# Reading the interface between a minibinder and FlgB

The target is FlgB from a Poribacteria bacterium, a protein of the rod in the flagellar basal body.

Target sequence: MPGLFDSVSKMLEVAIRGTVLRHNIIANNISNADTPGYQAMDISFEGLLRRVLSGEVDPERVDMTPKLDYSPLRLAGLDDEKDNGVELILEPGEEVKLDANTVDIDREMTKLAENLIMHNAFVRLLNAKYRILKTAINGRA

The starting design is a 90-residue minibinder: SEEAEEFRELLLEVVRNDPDITPDEAGAAGAFYFRLRNGGISPEELLREYRERVAGKSPEEQKRIMREFLREVGFSEEEIDEIISKFDNL

Co-folded model of the target and the binder:
Amino acid sequence: MPGLFDSVSKMLEVAIRGTVLRHNIIANNISNADTPGYQAMDISFEGLLRRVLSGEVDPERVDMTPKLDYSPLRLAGLDDEKDNGVELILEPGEEVKLDANTVDIDREMTKLAENLIMHNAFVRLLNAKYRILKTAINGRA
Amino acid sequence: SEEAEEFRELLLEVVRNDPDITPDEAGAAGAFYFRLRNGGISPEELLREYRERVAGKSPEEQKRIMREFLREVGFSEEEIDEIISKFDNL
Repeated sequence: MPGLFDSVSKMLEVAIRGTVLRHNIIANNISNADTPGYQAMDISFEGLLRRVLSGEVDPERVDMTPKLDYSPLRLAGLDDEKDNGVELILEPGEEVKLDANTVDIDREMTKLAENLIMHNAFVRLLNAKYRILKTAINGRA
Repeated sequence: SEEAEEFRELLLEVVRNDPDITPDEAGAAGAFYFRLRNGGISPEELLREYRERVAGKSPEEQKRIMREFLREVGFSEEEIDEIISKFDNL
């Protein structure tokens, strides 16, 4: 029988790992804001978080490598074996620069700040979860 | 939904007992809770909308906007009062 804290704790751990990975991707976008032909990238791991929370995926066995989700069978709806990992997103940008670079620096800086806020929130929640568990194990209220 | 309720209780625990949590961080956790309950708009989009709404506002207007946001997220008025009170004292 899975323990009650296992699902939420596991989901929070994956979320924290996802935000760290996302930070690096956004930082790379920012570092390449002037690189001709560079296409900004992002990731999504929300589907992964839902499956971890439901117990469908064991987070210790998840490959966090971002991957484009364009398998022909999956796109056609013929393969219900979904990639349980992190989805890579190619960002087209709202404005096309003359150098074909898709980085919007203001948007990337906004994403970076938002990602940090999400990361810190998940860390605080995970720490609180551990405090509650520690209290219950030790018999303290 | 049981997992969502556990997440909600954990968020309230953090708001009550973590001296370092910021309004933005509480908002982020609230946005994520909303997503767990309802699906739909991403937590990131909700957080962005919240931050845009409070940008440049007076502290009193920020509090009103935070109350509206927490109500939209699905907290009771008692829970909202407790959350707002925490940030009045910081």

The site is almost entirely helical. FlgB presents a hydrophobic surface including M11, L49, I117, M118, F122 and L125, along with charged residues such as E46, R50, E114, R124 and K129. The binder meets it with three helices and a loop.

Nothing here is measured: the structures are models, and every effect on binding is a computed judgement of the predicted interface. Each design is made from the best one so far, the parent, and compared with it.

## 1. A28Y

A28Y is predicted to bind better. The alanine, on the binder's second helix, touches FlgB's I117 and M118. Tyrosine keeps M118, gives up I117 and reaches F122, so the ring probably fills hydrophobic space that a methyl group cannot. Binder E25 also gains a hydrogen bond to target N120, while binder L10, E13 and L47 lose some packing. This design becomes the parent.

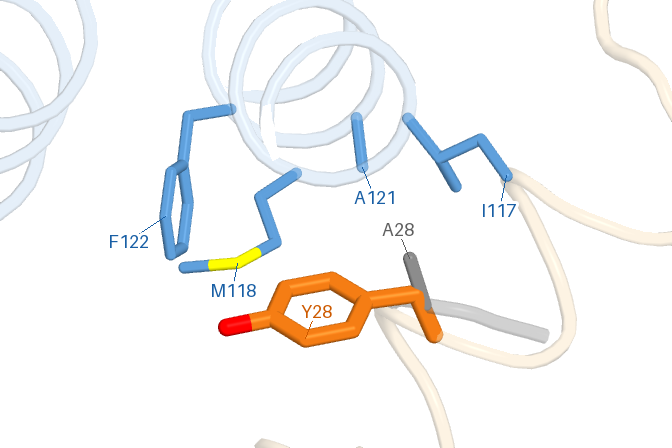
A28Y with target I117, M118, A121 and F122, showing the old side chain in gray, the new one in orange and the target's residues in blue. Here and below, any dashes link polar atoms that lie close in one sampled model; only those that persist from model to model count as bonds in the text.

## 2. E6L/L36V

With E6L/L36V, predicted binding is much weaker. On the first helix, E6 lies against target V8 and forms a salt bridge with K129; leucine loses the bridge and settles among target L4, F5 and V8. On the second helix, shortening L36 to valine removes its contact with target L53. This design cannot tell us how the cost divides between them, and both swaps are dropped.

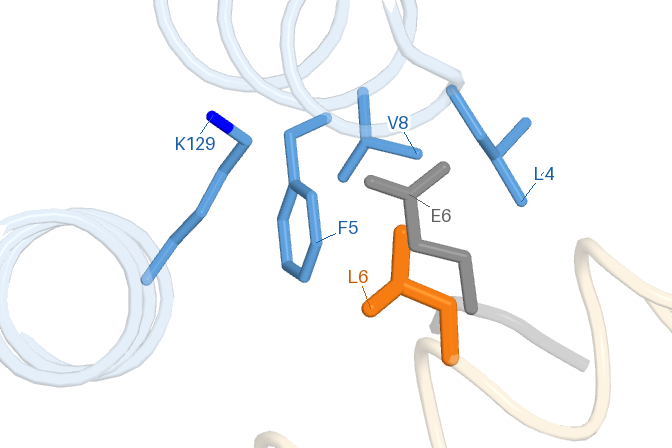
E6L with target L4, F5, V8 and K129.

## 3. E25D

E25D comes out behind in the prediction. From the second helix, the glutamate hydrogen-bonds to target N120 and both leans on R124 and pairs with its charge. Aspartate keeps the salt bridge and touches N120 and A121, but loses the hydrogen bond and the packing against R124. Charge alone seems insufficient without the extra methylene's reach, and E25 stays.

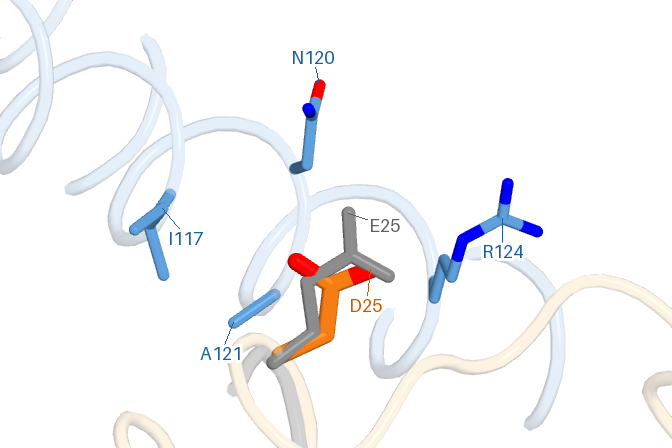
E25D with target I117, N120, A121 and R124.

## 4. E3Q/E44D

E3Q/E44D leaves predicted binding about the same. Near the binder's N-terminus, glutamine touches target L53 just as glutamate does. On the third helix, E44 rests against target M118, whereas the shorter aspartate only grazes M118 and R22. The pair is tolerated but not carried forward.

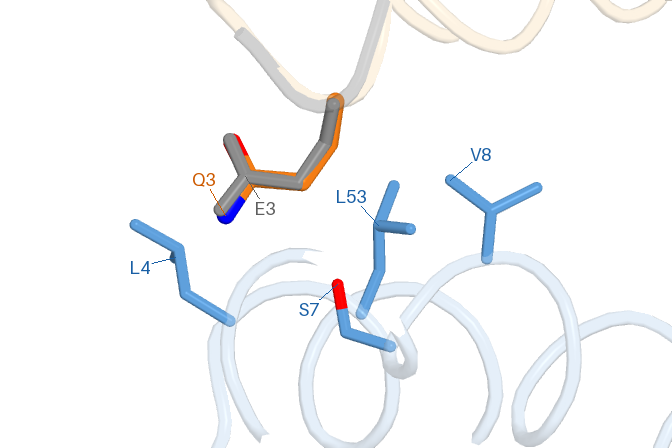
E3Q with target L4, S7, V8 and L53.

## 5. E3M

The prediction for E3M is level with the parent. Methionine keeps the contact with target L53 and finds no new partner. Acid, amide and hydrophobic side chains all make that same contact, which suggests the position is undemanding. The parent keeps E3.

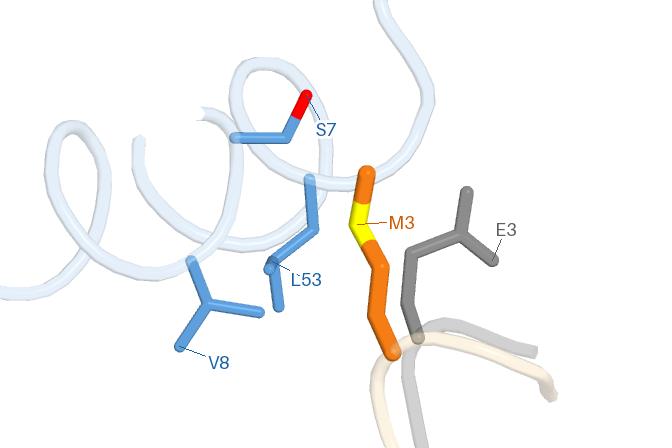
E3M with target S7, V8 and L53.

## 6. E25L

E25L is predicted to bind far worse. Leucine fits against target I117, N120 and A121, but can form neither the salt bridge to R124 nor the hydrogen bond to N120. Binder I21 also loses touch with R124, and binder R35 loses its bridge to target E46. Since aspartate costs less than leucine, both the charge and the length of glutamate appear to matter. The swap is discarded.

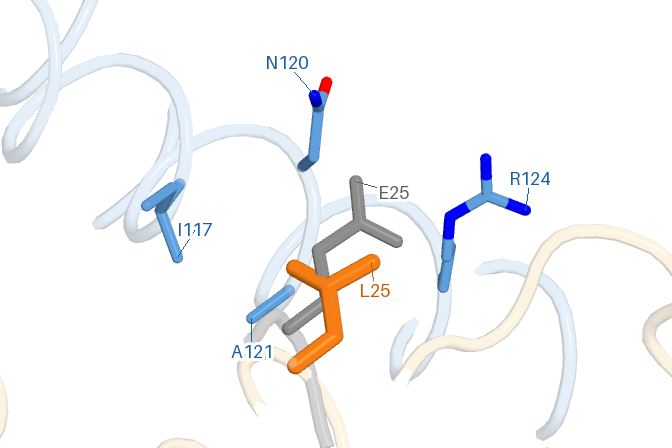
E25L with target I117, N120, A121 and R124.

## 7. R35L

R35L makes no real difference to predicted binding. The arginine, on the second helix, has mixed surroundings: it bridges to target E46 but sits near the like charge of R50. Leucine gives up both attraction and repulsion, which may roughly cancel, and shows a backbone hydrogen bond to R50. Elsewhere, binder E44 gains a bridge to target R22, and binder E25 loses its hydrogen bond to N120, so that bond seems not to be decisive alone. The parent is unchanged.

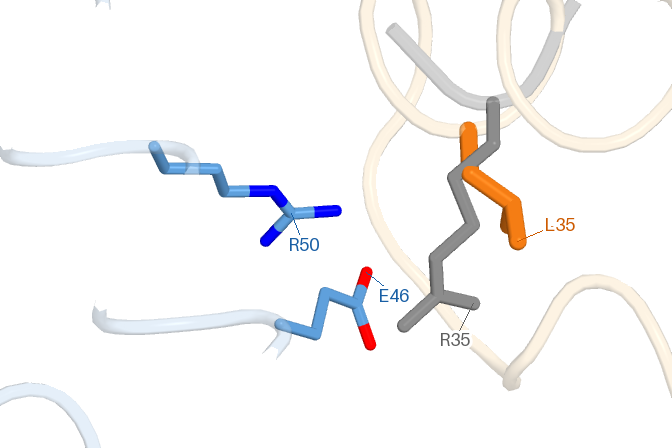
R35L with target E46 and R50.

## 8. N17F

N17F comes out even in the prediction. The asparagine, at the end of the first helix, has no consistent contact with FlgB, and phenylalanine only brushes target R131. The ring apparently has too little surface to bury against here, and it is not kept.

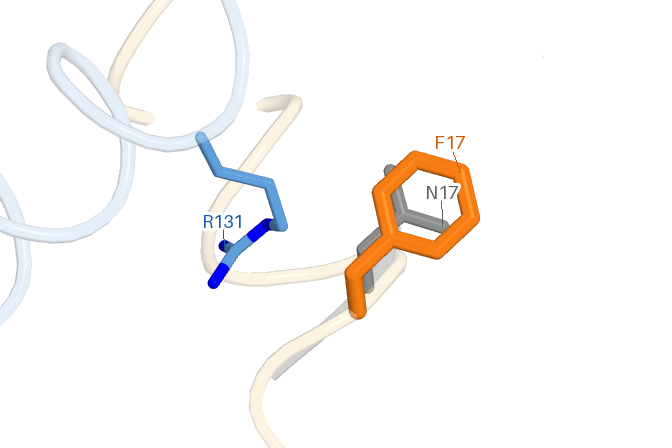
N17F with target R131.

## 9. L10F

Predicted binding is far weaker with L10F. The leucine, on the first helix, nestles against target A128 and K129. Phenylalanine keeps K129, loses A128 and extends to F5, V8 and I132. Those new neighbours bring no benefit, perhaps because the ring is too bulky to let the helix seat closely. L10 stays.

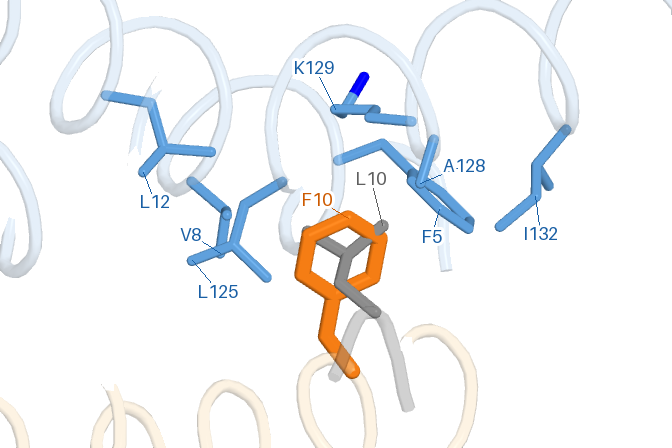
L10F with target F5, V8, A128, K129 and I132.

## 10. E6D

E6D is predicted to bind about as well as the parent. The shorter side chain loses both the contact with target V8 and the bridge to K129, and it lies near the like charge of FlgB's own D6. That all this is tolerated suggests the bridge contributes little. The parent retains E6.

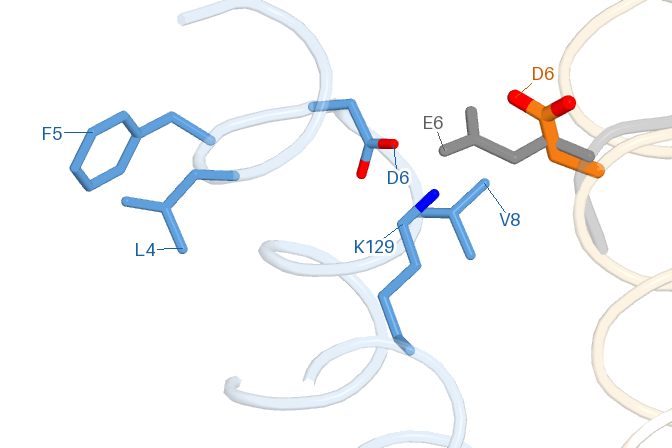
E6D with target L4, F5, D6, V8 and K129.

## 11. E6L

On its own, E6L is predicted to bind worse. Leucine keeps target V8 and loses the K129 bridge, but aspartate loses that bridge too without penalty, so the contacts do not explain the result. The position may simply prefer a polar side chain. The drop is smaller than in design 2, suggesting that L36V adds to the cost there. The swap is not kept.

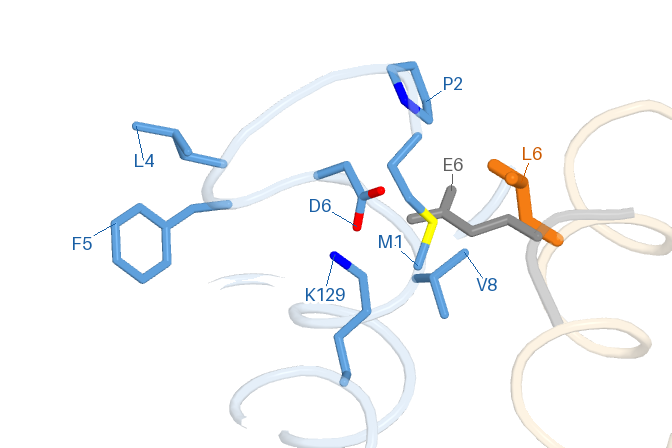
E6L with target L4, F5, D6, V8 and K129.

## 12. E13D

With E13D, predicted binding holds steady. On the first helix, the glutamate touches target A128 and bridges to R131. Aspartate preserves the bridge and exchanges A128 for I132. Unlike position 25, this spot seems to accept either length of acid, and the parent stands.

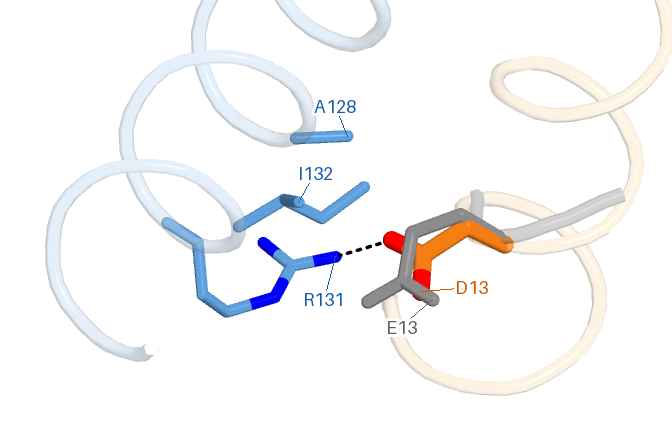
E13D with target A128, R131 and I132.

## 13. E44R

E44R falls behind the parent in the prediction. Arginine keeps the glutamate's contact with target M118 and adds a salt bridge to E46, but it also brings a positive charge close to target R22. That repulsion plausibly outweighs the new bridge, consistent with an acid being tolerated here in design 4. E44 stays.

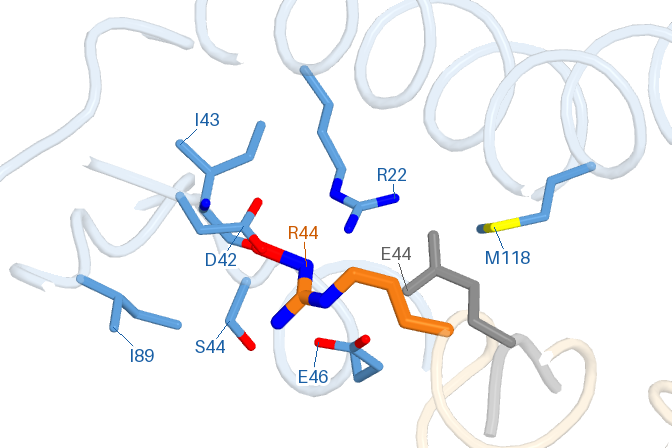
E44R with target R22, E46 and M118, the old binder laid onto the new pose.

## 14. R35Q

R35Q comes out ahead in the prediction. Glutamine replaces the salt bridge to target E46 with a hydrogen bond, and no longer puts a positive charge beside R50. Leucine also removes the charge, with no gain, so the advantage probably lies in relieving the repulsion while still engaging E46. Binder L10 regains its contact with target L125 as well. This is the new parent, carrying A28Y/R35Q.

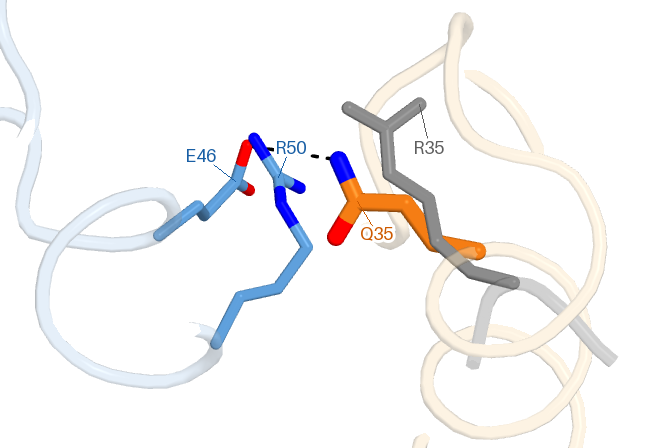
R35Q with target E46 and R50.

## 15. Q35I

Q35I is predicted to bind worse. Isoleucine cannot make glutamine's hydrogen bond to target E46 and only skims R50. Like leucine, it is neutral but leaves E46 unattended, which likely accounts for the loss. The parent keeps Q35.

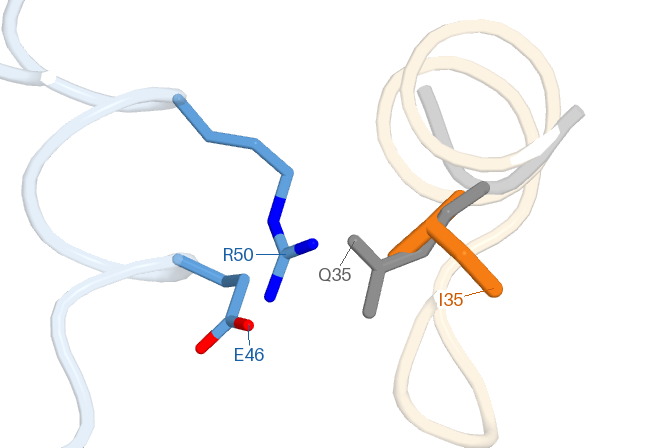
Q35I with target E46 and R50.

## 16. E6R

Predicted binding is essentially unchanged by E6R. In this parent, the glutamate touches target V8 and bridges to K129, but also sits near the like charge of target D6. Arginine sheds both electrostatic interactions and makes only glancing contact with V8. Either charge is thus tolerated, in keeping with a position that mainly prefers to be polar. The swap is not adopted.

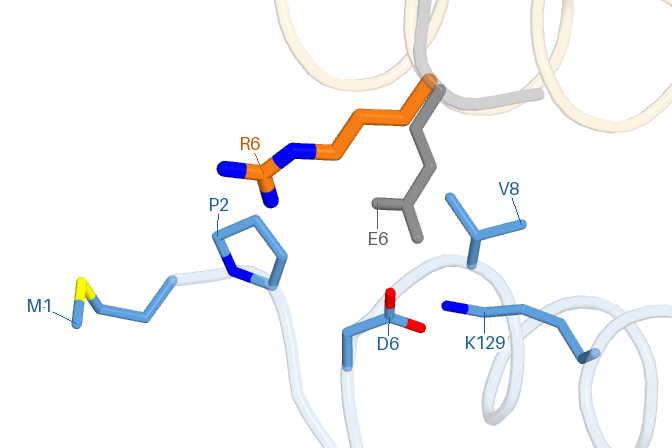
E6R with target D6, V8 and K129.

## 17. F32P/R51P

F32P/R51P comes out far behind in the prediction. In the parent, F32 on the second helix sits among target M11, L49 and F122, and R51 on the third helix bridges to target E114. The variant cannot be placed reliably on FlgB, so its contacts cannot be read. Proline lacks the backbone NH that a helix needs, so these swaps probably disturb both helices as well as removing useful side chains. Neither can be blamed separately, and both are dropped.

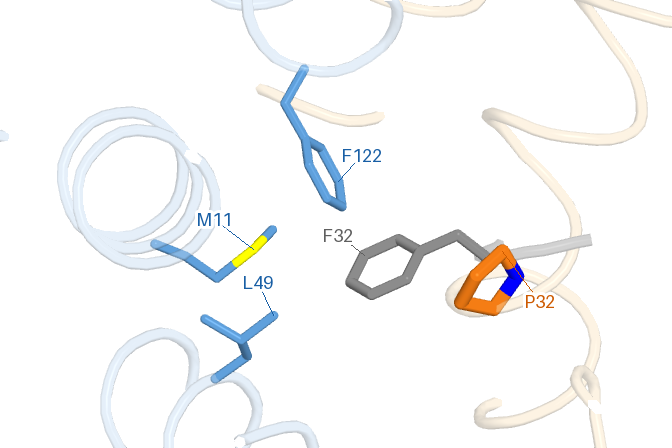
F32P with target M11, L49 and F122, the variant laid onto the earlier design's pose.

## 18. G30A/Q35W

Predicted binding is stronger with G30A/Q35W. Tryptophan gives up glutamine's hydrogen bond to target E46, but lies against both E46 and R50 and makes a backbone hydrogen bond to R50. A broad, neutral ring may suit the surface these long side chains form. Position 30 has no consistent target contact as glycine or alanine, though alanine could steady the second helix. On the third helix, binder E44 gains contact with target M118, and binder L47 with E114 and I117. The gain belongs to the pair, and both swaps are kept.

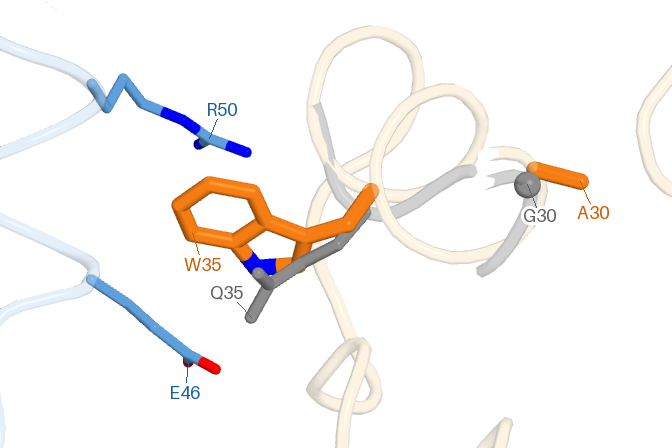
Q35W and G30A with target E46 and R50.

## The final design

Design 18 is the best of the run and is predicted to bind far better than the start, with a confidently modelled interface. Its changes from the starting sequence, A28Y/G30A/R35W, all lie in the second helix.

Final sequence: SEEAEEFRELLLEVVRNDPDITPDEAGYAAAFYFWLRNGGISPEELLREYRERVAGKSPEEQKRIMREFLREVGFSEEEIDEIISKFDNL

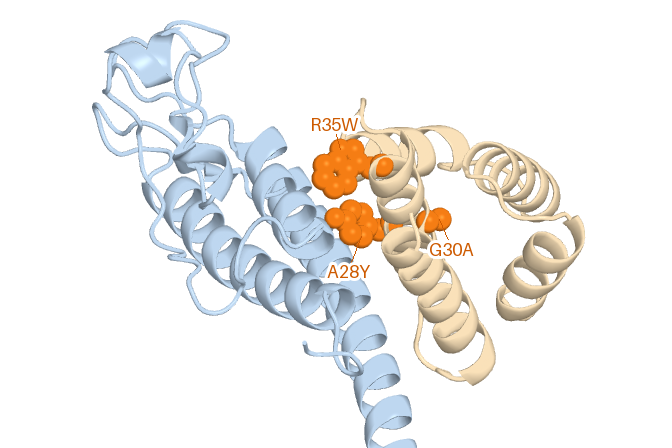
The whole final complex, with the target in pale blue, the binder in pale orange and the side chains that differ from the start as orange spheres.

## What FlgB wants from a binder

The predictions favor a second helix that covers FlgB's hydrophobic surface with aromatic side chains: Y28 against target M118 and F122, and F32 against target M11, L49 and F122. Binder L36, reaching target L53, also seems worth keeping, although neither it nor F32 is changed alone. On the first helix, position 10 does much better as leucine than phenylalanine, with the untested F7 and V14 contacting target L125.

Among polar positions, the clearest preference is for glutamate at binder 25, long enough to engage target N120 and R124; the binder's loop also gathers around R124 through D18, D20 and I21. Position 35 favors a neutral side chain that still engages target E46, either glutamine or, together with A30, tryptophan. Positions 3, 13 and 17 tolerate the swaps tried, and position 6 accepts either charge.

The predictions argue against shortening or neutralizing E25, a bulky ring at 10, leucine at 6, isoleucine at 35, a positive charge at 44 near target R22, and prolines within the contacting helices.